# Side-chain substitutions in a minibinder against thioredoxin

Thioredoxin is a small redox protein that reduces disulfide bonds in other proteins. The site considered here is a largely hydrophobic patch formed by its active-site helix and neighbouring loops.

Target sequence: MVKIINNNEFINEVENKDGLVVVDFFATWCGPCKMLSPIYEALGNEMVEKANFLKVDIDQSIELAQKFEVSTVPTMLIFKDGKPVDRLIGFMPKENLKNKIESYM

Starting minibinder, 94 residues: QRLRELTAALDLDRPTPEGDREFLRIADELDADERLRLAEAVERALANVDSFRPLESREVTVPLPASGRRLVVTARRERDGSTMLFVKLEPDAQ

The predicted pose of the binder on its target:
Amino acid sequence: MVKIINNNEFINEVENKDGLVVVDFFATWCGPCKMLSPIYEALGNEMVEKANFLKVDIDQSIELAQKFEVSTVPTMLIFKDGKPVDRLIGFMPKENLKNKIESYM
Amino acid sequence: QRLRELTAALDLDRPTPEGDREFLRIADELDADERLRLAEAVERALANVDSFRPLESREVTVPLPASGRRLVVTARRERDGSTMLFVKLEPDAQ
């Protein structure tokens, strides 16, 4: 199960983490987010040795959403060695998400 | 208990708490495997949606045998270029 992190956890789980980290910014009221969630969980399990998958609830971590200018959900940010390298907006198929993440390996 | 039909419409370009409420009811009725089946059905319904003509739609039906239900997912291109997703959870006919 993919971990939901808050602002305090973000530094250690993302900014101070070497390698690839994917962060799904979501809201509990968001229908497209609910559709993405099982795809995201499945891919996180598939790629456990290649990337860390995390989630941020934008209603519980308003400061993180503002910091990364997340204006719609779902929005996924890809971090490499603690730095954002891509922004993926909206629901997308599993293979599209996988290919994007793998392009930064 | 009697199985019931649940329906929802989503504007994929404008998620809102009010607009997404009925879809969330459907999602809450599904277990983890069934939610994955829903996500896969949505992917199929949305395939090449950017090439749809206005009001063109695609329907995908997916059985949920563990609970005796099925999902009917319809993606429709609107005249303004937005995409609506219609989801129905209903008892399987057989």
């Amino acid at each position: 199960m993919v971990k939901i992190i808050n602002n305090n956890e973000f530094i250690n789980e993302v900014e101070n983490k070497d390698g690839l980290v994917v962060v799904d910014f979501f809201a509990t009221w968001c229908g497209p987010c609910k559709m993405l969630s099982p795809i995201y969980e499945a891919l996180g399990n598939e790629m456990v040795e290649k990337a860390n998958f995390l989630k941020v609830d934008i209603d519980q971590s308003i400061e993180l959403a503002q910091k990364f200018e997340v204006s719609t959900v779902p929005t996924m940010l890809i971090f490499k060695d603690g730095k954002p390298v891509d922004r993926l907006i909206g629901f997308m198929p599993k293979e599209n998400l996988k290919n994007k993440i793998e392009s930064y390996m | 208990q009697r199985l019931r039909e649940l329906t929802a419409a989503l504007d994929l370009d404008r998620p809102t708490p009010e607009g997404d409420r009925e879809f969330l009811r459907i999602a809450d009725e599904l277990d983890a495997d069934e939610r994955l089946r829903l996500a896969e059905a949505v992917e199929r319904a949305l395939a090449n949606v950017d090439s749809f003509r206005p009001l063109e739609s695609r329907e995908v039906t997916v059985p949920l045998p563990a609970s005796g239900r099925r999902l009917v997912v319809t993606a429709r291109r609107e005249r303004d270029g937005s995409t609506m997703l219609f989801v129905k959870l209903e008892p399987d006919a057989q």

The binder's Leu10, Leu12 and Pro15 cover target Cys30, Gly31 and Pro32. Its first helix lies across target Trp29, Gly31, Lys34 and Met35, while its second reaches Met35, Pro38, Ile39, Phe91 and Pro93.

All structures and outcomes here are computed predictions, and none has been measured. Each mutant is compared with the working design, the best so far, and its substitutions are carried forward only if it ranks better.

## D20E + L36I + E43Q

The mutant D20E + L36I + E43Q ranks far worse than the start. Originally, binder Asp20 and Glu43 hydrogen-bond to the target backbone at Gly31 and Lys94, respectively, and binder Leu36 rests on target Pro38. Although each substitution is conservative, the mutant has no reliable placement on the target, and the cause cannot be isolated.

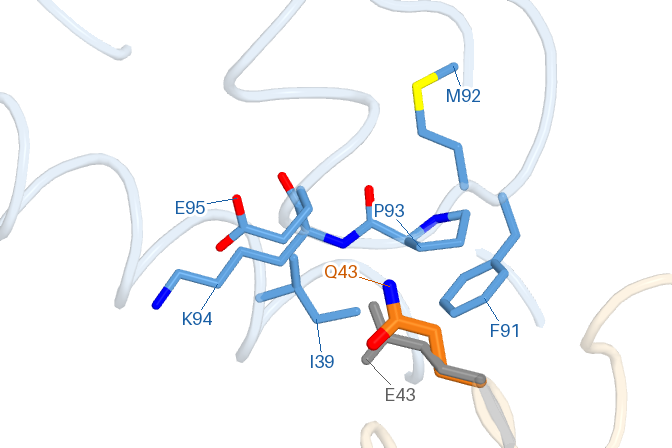
E43Q laid onto the earlier pose, with the old side chain gray, the new one orange, and target residues including Ile39, Phe91 and Lys94 blue. Each close-up shows one of several predicted models, with close polar atoms joined by dashes; the description keeps to bonds found in a majority of the models.

## A27F + V42A

With A27F + V42A, the design is expected to be a much stronger binder. In the first helix, Ala27 only grazes target Lys34, whereas Phe27 lies against it, plausibly using the lysine's hydrocarbon stem. In the second, trimming Val42 to alanine keeps target Phe91 but releases Met35. Binder Pro15 also gains target Val73. Either substitution could be responsible, and both enter the working design.

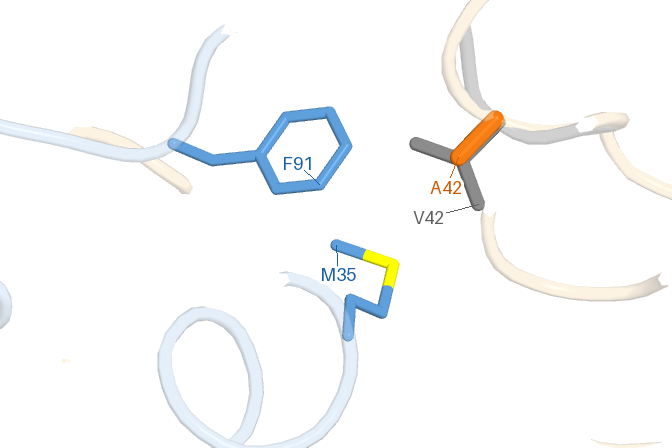
V42A beside target Met35 and Phe91.

## F23Q + L24F + E43W

Combining F23Q + L24F + E43W gives a far worse ranking. Binder Phe23, which covers target Gly31 and Met35, turns polar. Bulky rings replace binder Leu24, next to target Trp29, and binder Glu43, next to target Phe91. Lost hydrophobic cover or crowding could be at fault, but the modelled complex is too uncertain to tell.

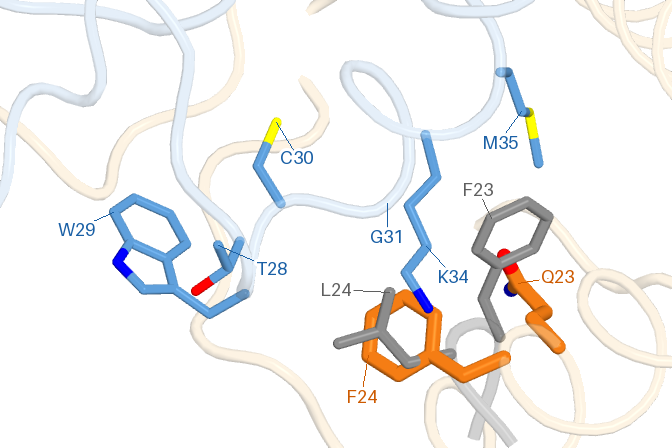
L24F and F23Q with target Trp29, Gly31, Lys34 and Met35.

## P17F + F27Q

P17F + F27Q is predicted to bind much more weakly. The binder's first helix loses both the proline resting on target Trp29 and the ring against target Lys34. No dependable pose emerges, so the roles of the new side chains are unknown.

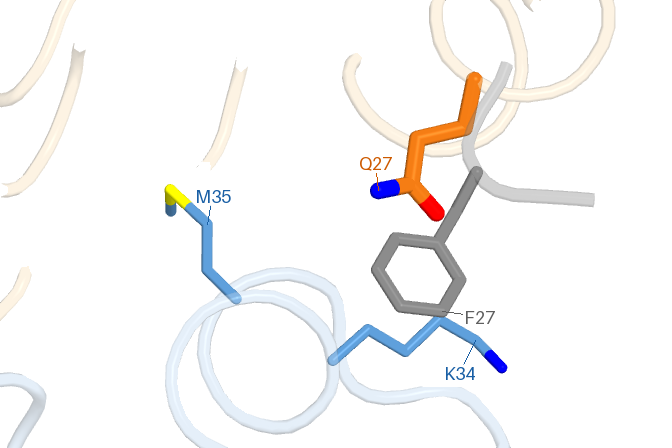
F27Q near target Lys34 and Met35.

## E43R

On its own, E43R ranks far worse. Binder Glu43 touches target Ile39, Phe91 and Pro93 and hydrogen-bonds to the Lys94 backbone, while arginine makes no lasting contact. A long, positively charged side chain may be unwelcome so near a target lysine, so this need not mean that glutamate is essential.

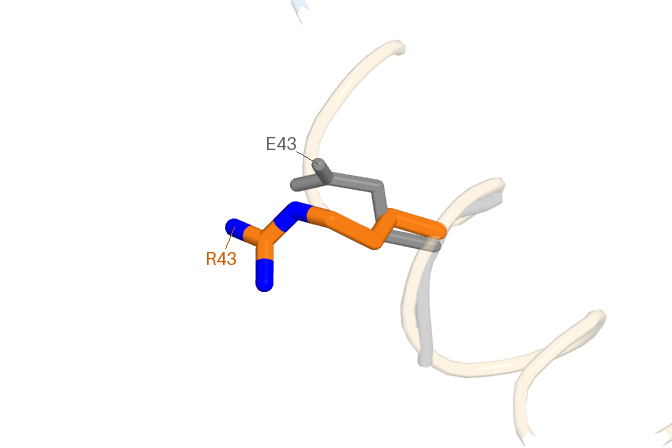
E43R with the old binder laid onto the new pose and no target residue close enough to draw.

## P15I

The loop substitution P15I ranks worse. Binder Pro15 sits against target Cys30, Pro32 and Val73, and isoleucine trades Val73 for Trp29. Other contacts shift too: binder Leu12 moves from target Pro32 to Phe91, and binder Pro17 loses target Trp29. Proline's rigid ring probably helps position its neighbours, a job that hydrophobicity alone cannot do.

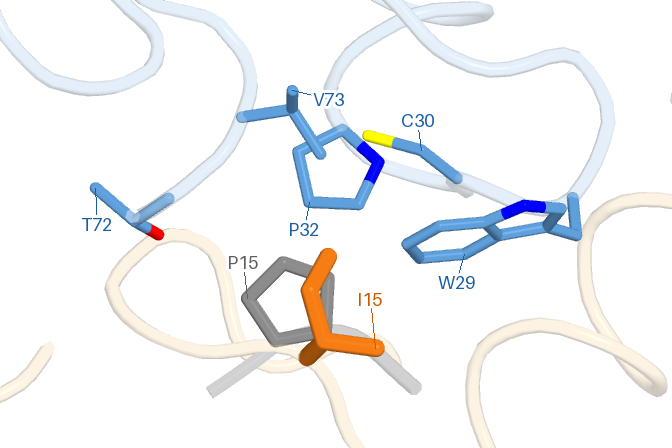
P15I among target Trp29, Cys30, Pro32 and Val73.

## F23Q + L36Y + A39F

For F23Q + L36Y + A39F, the expectation is a much weaker binder. The binder again loses its ring over target Gly31 and Met35, while its second helix gains large aromatics near target Pro38. The mutant cannot be placed with confidence. F23Q recurs in poorly ranked mutants, but its companions may be equally to blame.

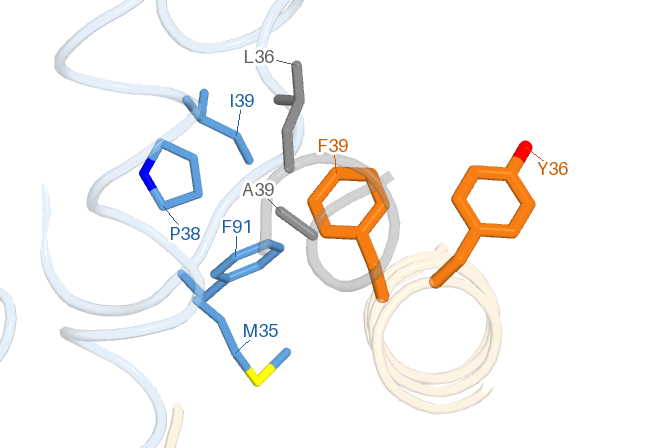
A39F and L36Y with target Met35, Pro38, Ile39 and Phe91.

## L24Y + F27I + L85Q

L24Y + F27I + L85Q ranks far below the working design. Binder Leu24 and Phe27, both against target Lys34, change shape, and Leu85 in the binder's fourth strand becomes polar beside target Met35. This may disrupt a continuous hydrophobic surface, though there is no trustworthy pose to confirm it.

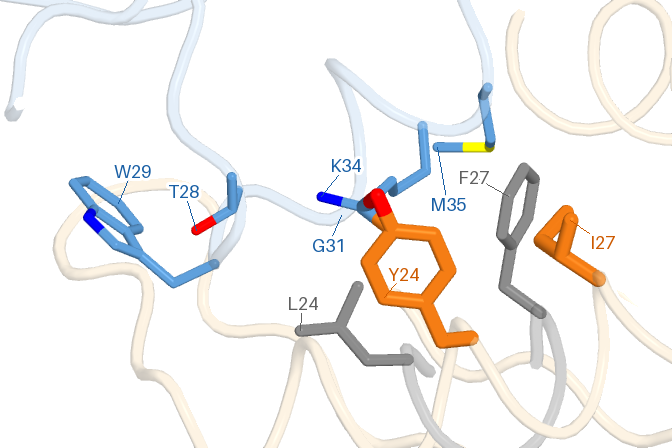
L24Y and F27I near target Trp29, Lys34 and Met35.

## A39Y

A39Y alone is expected to weaken binding greatly. Ala39, in the binder's second helix, just brushes target Met35, Pro38, Ile39 and Phe91. Tyrosine presses on Met35 and Pro38, and binder Leu12 gains a backbone hydrogen bond to target Phe91. However, binder Pro15 loses target Cys30 and Val73, and binder Pro17 loses target Trp29. The large ring seems to tilt the binder, gaining contacts here at the expense of those elsewhere.

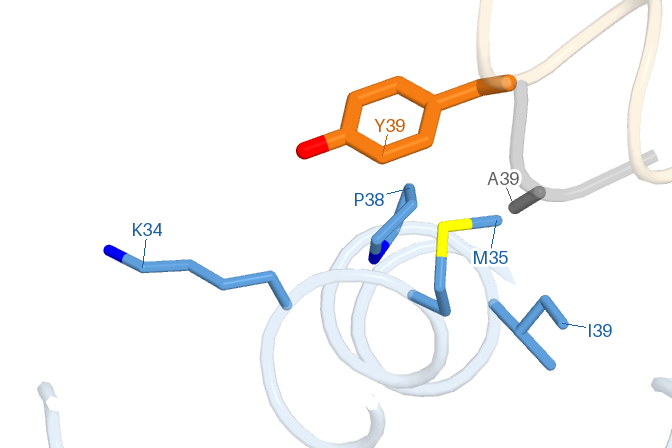
A39Y with target Lys34, Met35, Pro38 and Ile39.

## L12M

The mutant L12M ranks better. Leucine in this binder loop reaches only target Pro32, whereas methionine also reaches Met35 and Phe91. Binder Leu38 gains target Met35 as well. A longer, unbranched side chain can presumably thread between these hydrophobic residues without displacing its neighbours. L12M joins A27F and V42A in the working design.

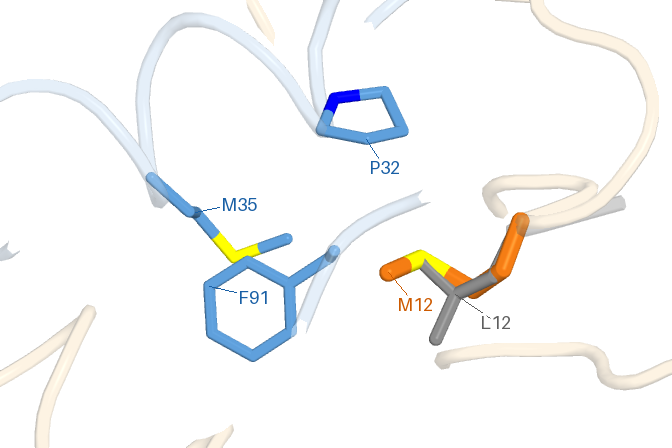
L12M among target Pro32, Met35 and Phe91.

## L24Q

Introducing L24Q makes the design rank far worse. Binder Leu24 lies against target Trp29 and Lys34, and glutamine exchanges that packing for a hydrogen bond to Lys34. Binder Leu10, Met12 and Pro15 lose contacts too. The polar bond apparently cannot repay the loss of hydrophobic cover on the tryptophan.

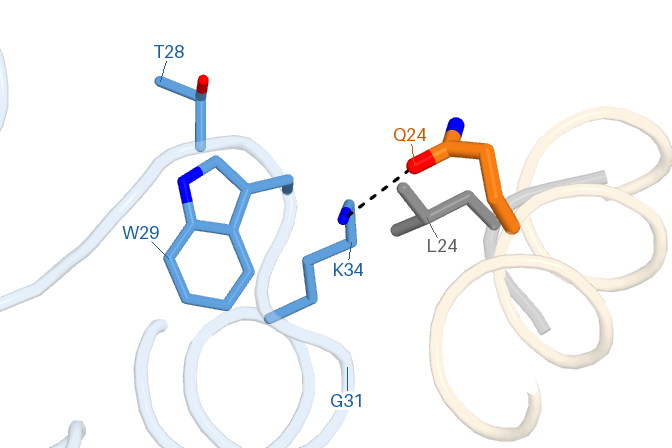
L24Q beside target Thr28, Trp29, Gly31 and Lys34.

## L10W + P15S + F27E

L10W + P15S + F27E yields a much weaker predicted binder. Binder Leu10 and Pro15 both meet target Pro32, and one grows bulky while the other becomes flexible and polar. Glutamate at binder position 27 could in principle pair with target Lys34, but the pose is too uncertain to show this or to assign blame.

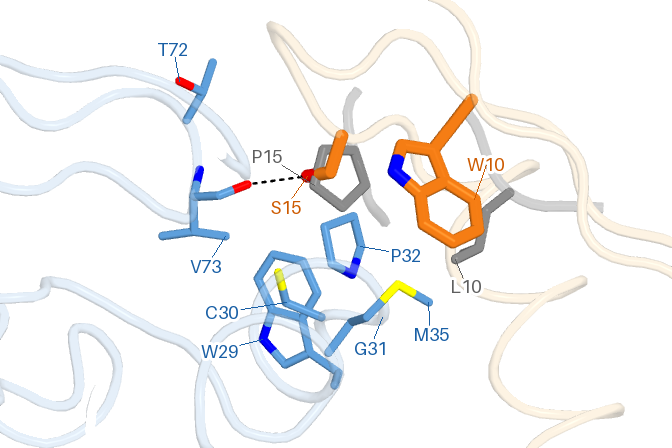
P15S and L10W with target Cys30, Gly31, Pro32 and Val73.

## M12D + P17K

The pair M12D + P17K ranks far worse. Where binder Met12 nestles against target Pro32, Met35 and Phe91, aspartate merely skims Pro32, Gly90 and Phe91. Binder Lys17 retains the proline's contact with target Trp29. A short, charged residue on a hydrophobic patch is a likely cause, although losing the proline may also matter.

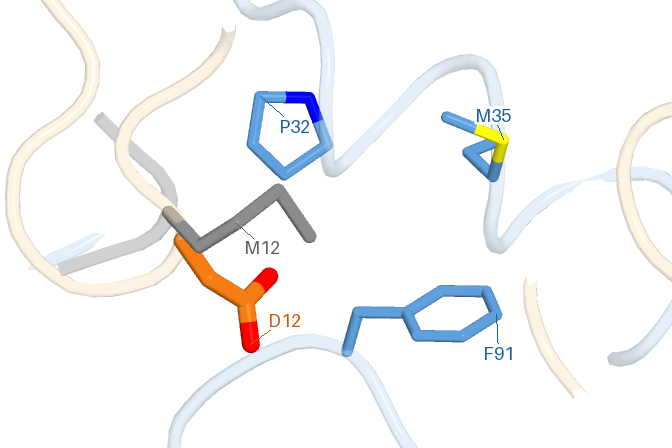
M12D near target Pro32, Met35 and Phe91.

## P17N + F27E + L38W

With P17N + F27E + L38W, predicted binding is much weaker. Binder Asn17 and Glu27 still touch target Trp29 and Lys34, respectively, while tryptophan at binder position 38 loses the leucine's contact with target Met35. The contacts explain the large drop only partly. Polar side chains may touch the same partners while burying less hydrophobic surface.

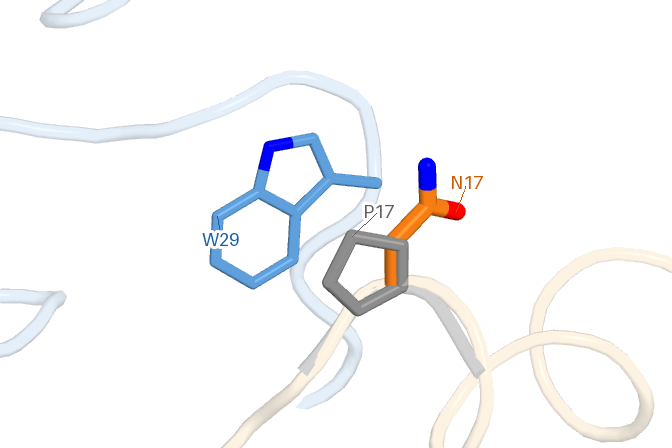
P17N beside target Trp29.

## E43L + L46P

E43L + L46P ranks about the same, leaving the working design unchanged. Binder Leu43 keeps target Phe91 and Pro93 and adds Met92, but gives up Ile39 and the hydrogen bond to Lys94. Proline at binder position 46 loses the leucine's hold on target Phe91. Either these contacts matter little, or gains and losses cancel.

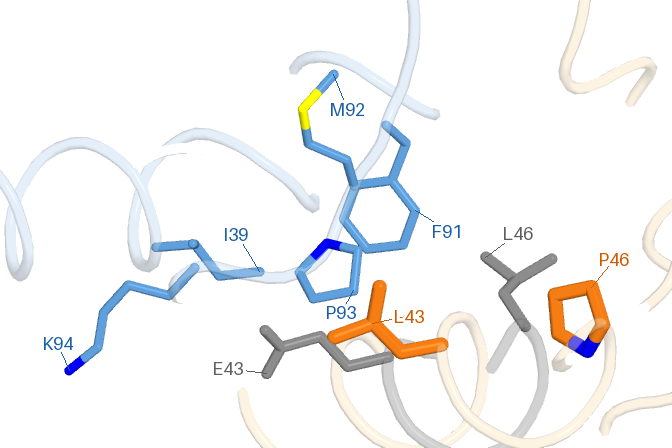
E43L and L46P with target Phe91, Met92, Pro93 and Lys94.

## A42G + E43G + T61V

A42G + E43G + T61V is expected to be a stronger binder. Both glycines keep only glancing contact near target Phe91, and the hydrogen bond to target Lys94 disappears. Meanwhile, binder Leu36 and Ala39 settle onto target Pro38, and binder Asp20 onto target Gly31. Removing side chains may let the second helix reseat. Binder position 61, in a strand, has no steady target contact before or after, though an indirect effect remains possible. All three substitutions are kept, with no way to credit one alone.

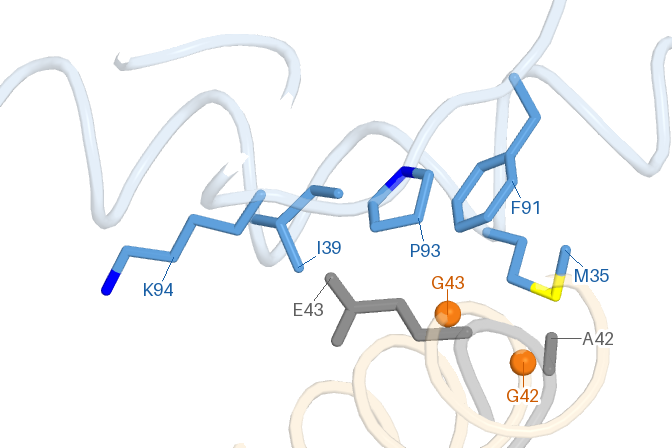
E43G and A42G near target Met35, Ile39, Phe91 and Pro93.

## The resulting design and what thioredoxin favors

The best design carries L12M + A27F + V42G + E43G + T61V relative to the start. It ranks far better than the start, and its interface is predicted with confidence.

Final sequence: QRLRELTAALDMDRPTPEGDREFLRIFDELDADERLRLAEAGGRALANVDSFRPLESREVVVPLPASGRRLVVTARRERDGSTMLFVKLEPDAQ

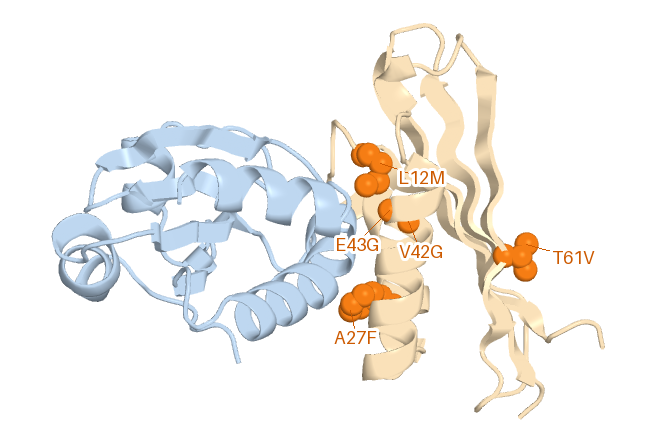
The whole final complex, with the target pale blue, the binder pale orange and side chains that differ from the start as orange spheres.

The predictions favor close hydrophobic cover of the target from Trp29 to Met35, extending to Phe91. Single substitutions give the clearest guidance for the binder: flexible methionine at 12 to span target Pro32, Met35 and Phe91, proline at 15 against target Cys30 and Val73, leucine at 24 against target Trp29, and a small residue at 39.

Combined substitutions suggest, less firmly, phenylalanine at binder position 27 against target Lys34 and small residues at binder positions 42 and 43, where the hydrogen bond appears dispensable. Binder Leu10, Pro17, Asp20, Phe23, Leu36 and Leu85 seem worth keeping, although none is tested alone.

The predictions disfavor polar replacements in the binder's hydrophobic face, a bulky ring at 39 and arginine at 43. An added contact or hydrogen bond is not expected to help if it costs the fit around the target's active site.